# Designing a minibinder against a HigB family toxin

The target is a HigB family toxin from a type II toxin-antitoxin system.

Target sequence: MADETKPKRNHLISRKKFREFVAGHPGTDRDLETFVAWCKIVERADWRNFADVRETFPHADLIGDQVCFNLGGNKYRVLAGIDYRADKPAWVYVEMVLTHKEYDNL

Starting binder sequence: MTEFQRAEYAAQFAFYRNLRKLLARKFPNGNSPEDIAEMDRIFDEKEDKFYALLAEARRLEAAR

All structures and binding effects described here are computed predictions, and none has been measured.

## The binder's loop and the helices on either side

What N29Y does, basically, is leave predicted binding about as it was. Asn29, in the binder's connecting loop, only grazes target Arg85 and Lys88. Tyr29 and its neighbour Pro28 gain backbone hydrogen bonds to Arg85, while binder Gly30 loses one. The starting design remains the parent, meaning the best design so far, on which each new change is made.

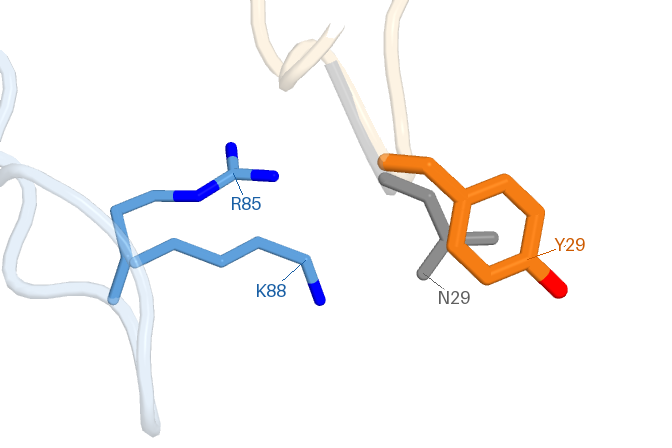
N29Y, with the old side chain in gray, the new one in orange, and target Arg85 and Lys88 in blue. Here and below, any dashes link polar atoms that lie close in one sampled model; the description keeps to bonds found in a majority of the models.

What the D40I variant does to predicted binding, relative to the parent, is reduce it sharply. Asp40, on the binder's second helix, has only marginal contact with target Ile13, yet with isoleucine the binder cannot be placed reliably. So faint a contact doesn't explain the loss.

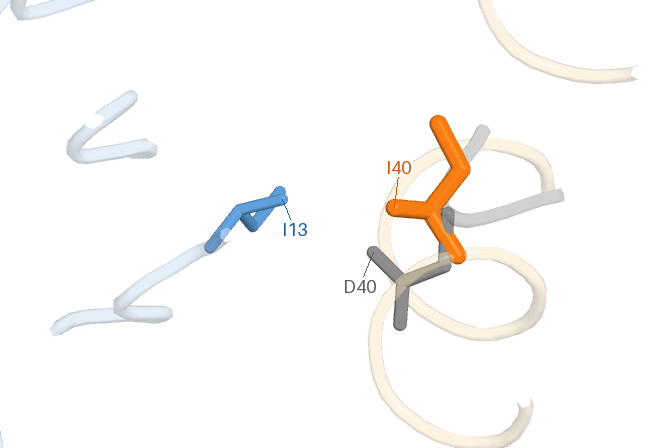
D40I beside target Ile13.

The predicted outcome of R20K is a loss of binding. Arg20, on the binder's first helix, forms salt bridges with target Asp65 and Glu95, hydrogen bonds to the Asp65 backbone, and lies against Gly81 and Tyr93. Lysine keeps only the Tyr93 contact. The charge is the same, so arginine's reach and branched tip are probably what engage both acids.

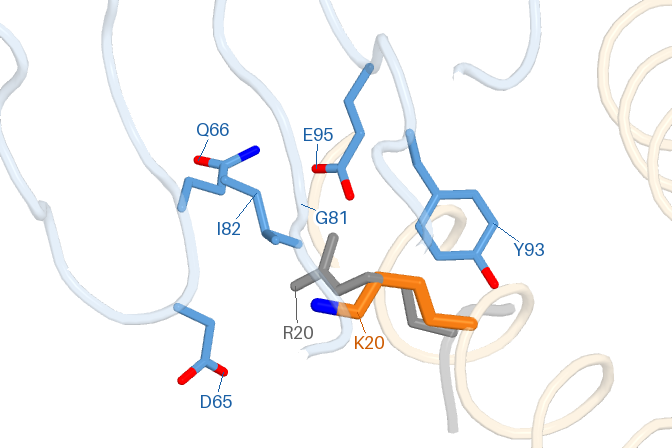
R20K among target Asp65, Gly81, Tyr93 and Glu95.

What E47D does to modelled binding is strengthen it greatly. This second-helix residue keeps its salt bridge with target Lys17, although it now lies near the like charge of target Glu20. Binder Asn31, Met39 and Phe43 gain contacts with target Pro89, Ile13 and Glu95, respectively, while Met1, Tyr9 and Phe13 in the binder shed some. The shorter acid may let the second helix settle better. This variant becomes the parent.

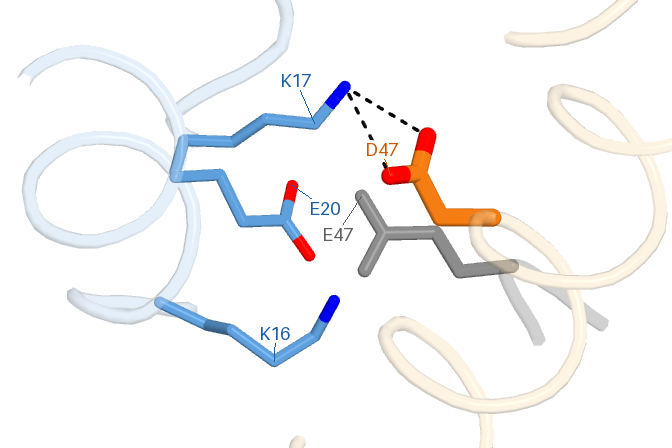
E47D with target Lys16, Lys17 and Glu20.

## The target's acidic pair

What R20N does, basically, is cut predicted binding severely. The parent's Arg20 bridges target Asp65 and Glu95, and with asparagine no dependable bound arrangement emerges. A short, neutral amide presumably cannot span the two acids.

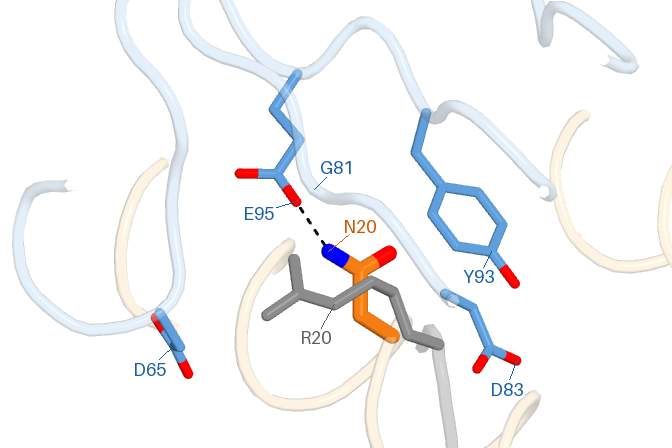
R20N with target Asp65, Asp83, Tyr93 and Glu95.

Relative to the parent, the R20D variant is expected to bind far more weakly. Again the binder has no trustworthy placement, so there are no new contacts to read. Aspartate likely adds repulsion where arginine paired with the target's acids.

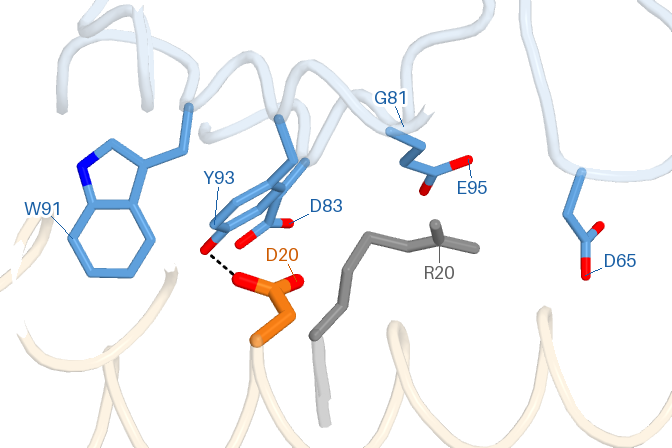
R20D with target Asp65, Asp83, Trp91, Tyr93 and Glu95.

## Around target His11, Met96 and Ile13

The outcome of I36D is no real change in predicted binding. Both side chains rest against target His11 from the binder's second helix, so a hydrophobic residue seems optional here. Binder Asp40 gains a hydrogen bond to His11, while loop residues Asn29, Gly30 and Asn31 lose theirs to target Lys88, Trp91 and His11. The parent keeps Ile36.

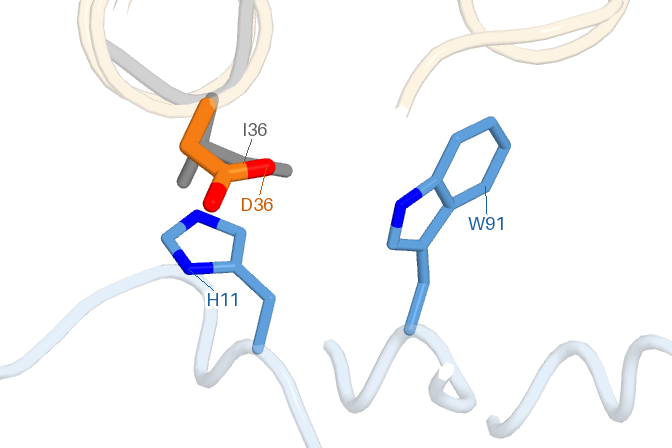
I36D next to target His11 and Trp91.

What Q12H does to computed binding is leave it essentially as is. Gln12, on the binder's first helix, just brushes target Met96. Histidine makes fuller contact, but binder Asn31 loses touch with target Pro89, and the change is not kept.

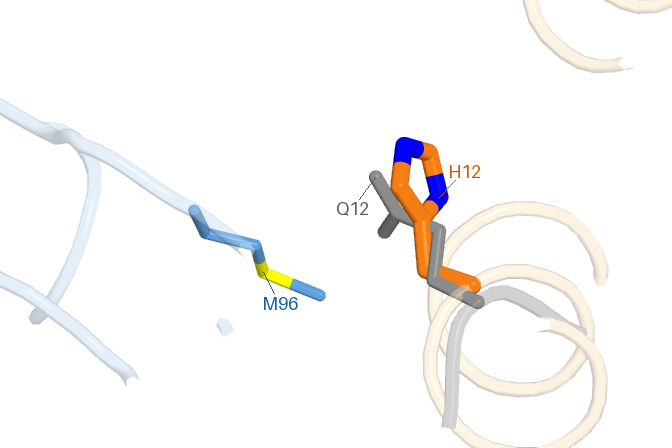
Q12H beside target Met96.

What F43S does, basically, is reduce predicted binding by a wide margin. Phe43, on the binder's second helix, sits against target Ile13, Tyr93 and Glu95, whereas serine hardly reaches Ile13. The binder shifts, losing the salt bridge from its Arg20 to target Asp65 and the hydrogen bond from its Tyr16 to the target's Glu95 backbone. The ring appears to seat the wider interface.

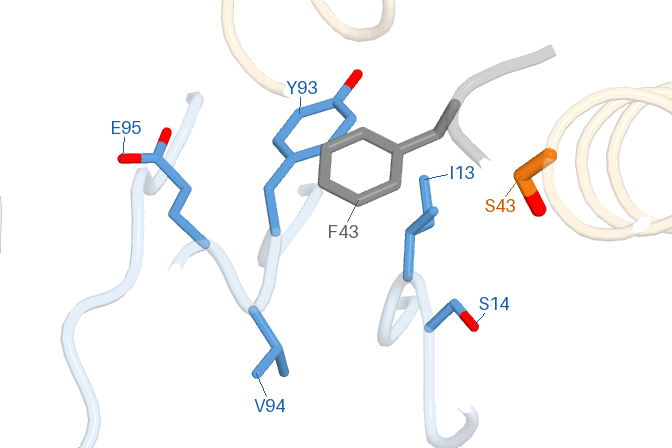
F43S among target Ile13, Tyr93 and Glu95.

## The connecting loop and the first helix

What the P28E variant does to modelled binding is lower it steeply. Binder Pro28 only skims target Lys88, and glutamate skims Lys88 and Arg85. The loop loses hydrogen bonds, but the same ones went with I36D at no apparent cost, so contacts don't account for this result. Proline's rigidity may help shape the loop.

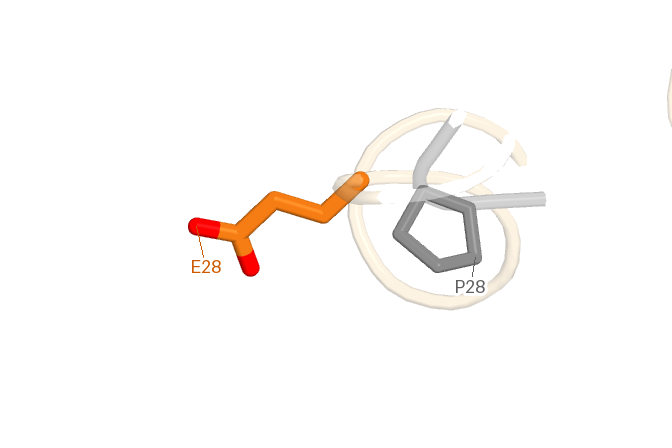
P28E, with no target residue close enough to be drawn.

The predicted outcome of Q12G is a loss of binding. Glycine, like the binder's glutamine, scarcely meets target Met96, and the scattered contact changes elsewhere offer no clear cause. Since histidine is tolerated, glycine's low helix propensity is a plausible reason.

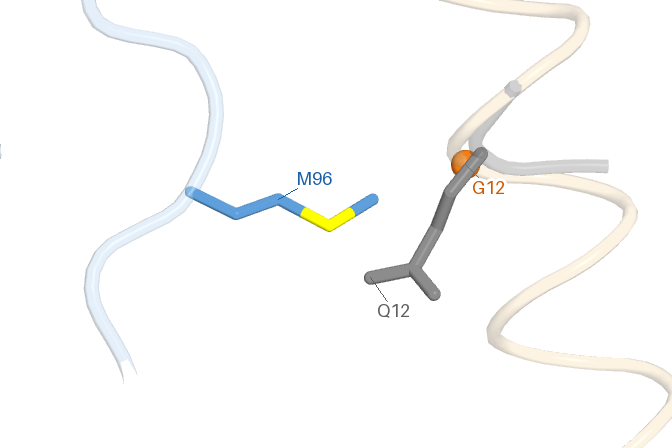
Q12G beside target Met96.

What F27I does to predicted binding is weaken it greatly. Either side chain at this binder loop position makes only glancing contact with target Trp91. However, binder Asn31 leaves target His11 and Pro89 and hydrogen bonds to Arg85 instead. Phenylalanine may support a loop shape that the smaller, beta-branched isoleucine cannot.

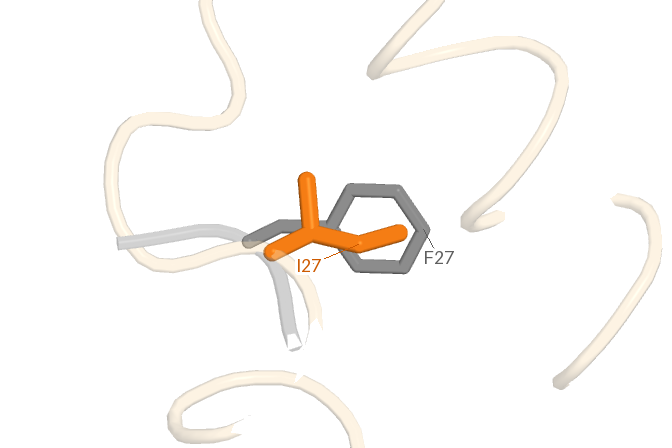
F27I, with no target residue near enough to show.

What N29D does, basically, is boost predicted binding. In the current parent, Asn29 makes a backbone hydrogen bond to target Arg85 and also hydrogen bonds to target Lys88. Aspartate keeps the first and turns the second into a salt bridge, while binder Asp47 gains a bridge to target Lys16. Adding negative charge without adding bulk seems to suit this basic target loop. The variant becomes the parent, now carrying N29D+E47D.

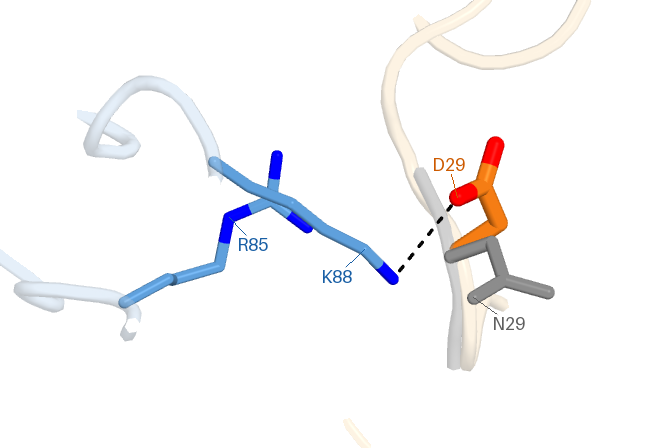
N29D with target Arg85 and Lys88.

## The second helix against target Ile13 to Lys17

Compared with this parent, the D47Y variant is predicted to bind less well. Binder Asp47 forms salt bridges with target Lys16 and Lys17, whereas tyrosine merely leans on Lys16. Binder Tyr16 also loses its hydrogen bonds to target Lys17 and Glu95, though binder Gln12 gains one to Lys17. Together with E47D, this suggests that a short acid fits best.

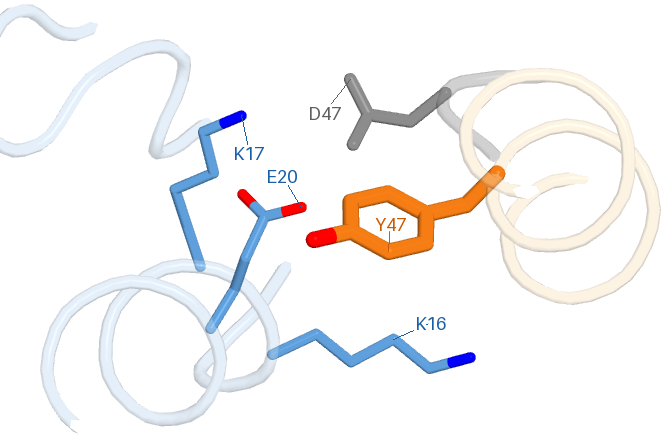
D47Y with target Lys16, Lys17 and Glu20.

The outcome of D44N is no real change in computed binding. Acid and amide both hydrogen bond to target Ser14 and lie against Lys16, so size and polarity may matter more here than charge. Binder Asp47 loses its bridge to Lys16 without evident cost. The parent keeps Asp44.

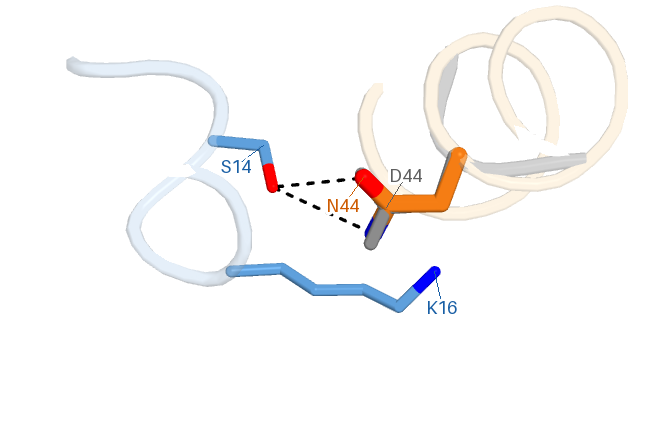
D44N beside target Ser14 and Lys16.

What D40E does to predicted binding is leave it much as is. Binder Asp40 now hydrogen bonds to target Ser14, and glutamate trades that bond for packing against Ile13 and Ser14. Given how isoleucine fared in the starting design, the position may prefer a polar or acidic side chain. Asp40 stays.

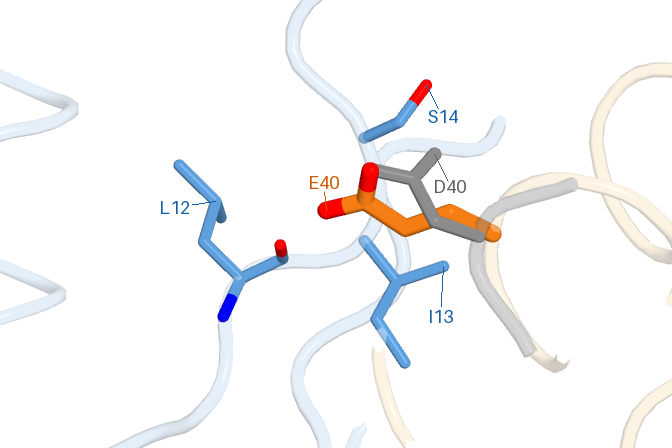
D40E alongside target Leu12, Ile13 and Ser14.

What F43Y does, basically, is reduce modelled binding. Tyrosine keeps the ring's contacts with target Ile13 and Tyr93, exchanges Glu95 for Ser14, and adds a hydrogen bond to the target's Val94 backbone. Binder Asp47 again loses its bridge to target Lys16. The new bond perhaps fails to repay the cost of fitting a hydroxyl into this site and stripping away its water.

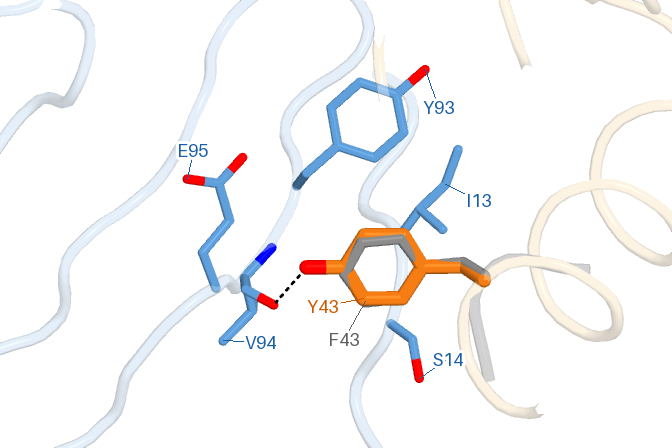
F43Y among target Ile13, Ser14, Tyr93, Val94 and Glu95.

## The target's C-terminus and the binder's loop

What the Y9T variant does to predicted binding, relative to the parent, is improve it. Both residues contact target Leu106 from the binder's first helix, and the only addition is binder Asp40 settling against target Ser14. The contacts don't clearly explain the gain, though a smaller side chain may fit more easily. Y9T is carried into the parent.

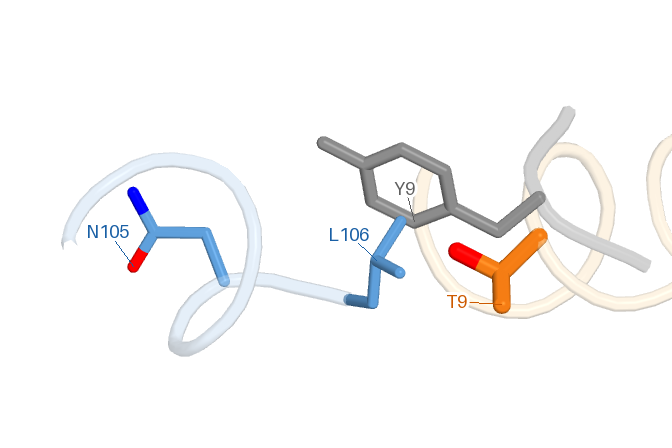
Y9T near target Asn105 and Leu106.

The predicted outcome of N31L is a large loss of binding. Asn31, in the binder's loop, hydrogen bonds to target His11 and rests on Pro89. With leucine, no convincing complex is found. I36D gave up that hydrogen bond harmlessly, so asparagine may also matter for the loop's conformation.

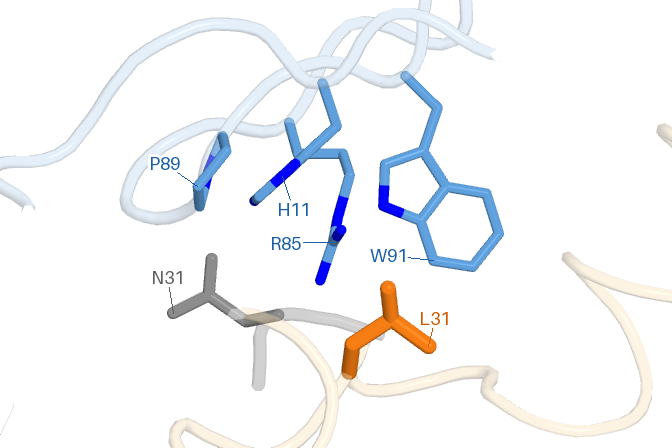
N31L with target His11, Arg85, Pro89 and Trp91.

## What this target wants from a binder

The best design overall is Y9T+N29D+E47D. It is predicted to bind far better than the starting design, and its interface is modelled with confidence.

Final binder sequence: MTEFQRAETAAQFAFYRNLRKLLARKFPDGNSPEDIAEMDRIFDEKDDKFYALLAEARRLEAAR

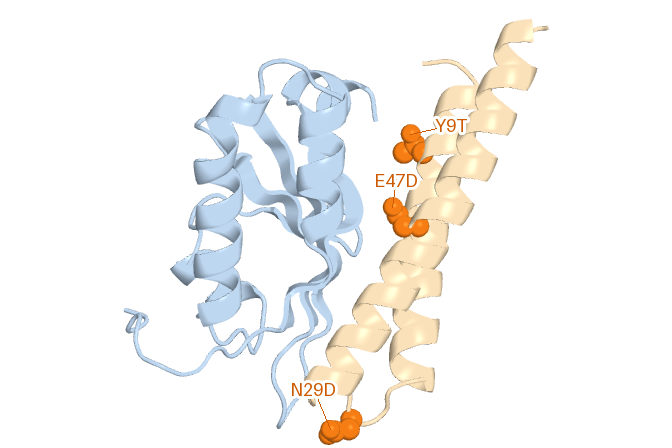
The final complex, with the target in pale blue, the binder in pale orange and the Y9T+N29D+E47D side chains as orange spheres.

The predictions favor two anchors on the binder: arginine at position 20, bridging target Asp65 and Glu95, and phenylalanine at 43, against target Ile13 and Tyr93. Even their close relatives, lysine and tyrosine, fall short. They also favor aspartates facing the target's lysines, at 47 for Lys16 and Lys17 and at 29 for Lys88, and threonine over tyrosine at 9, beside target Leu106.

In the binder's loop, the predictions favor keeping Phe27, Pro28 and Asn31, probably in part for shape, so sparse contact with the target is no sign that a residue is free to change. There is more latitude at binder positions 12, 36, 40 and 44, which accept histidine, aspartate, glutamate and asparagine, respectively. The changes to avoid are shrinking either anchor, reversing the charge at 20, and placing tyrosine at 47, isoleucine at 40 or glycine at 12.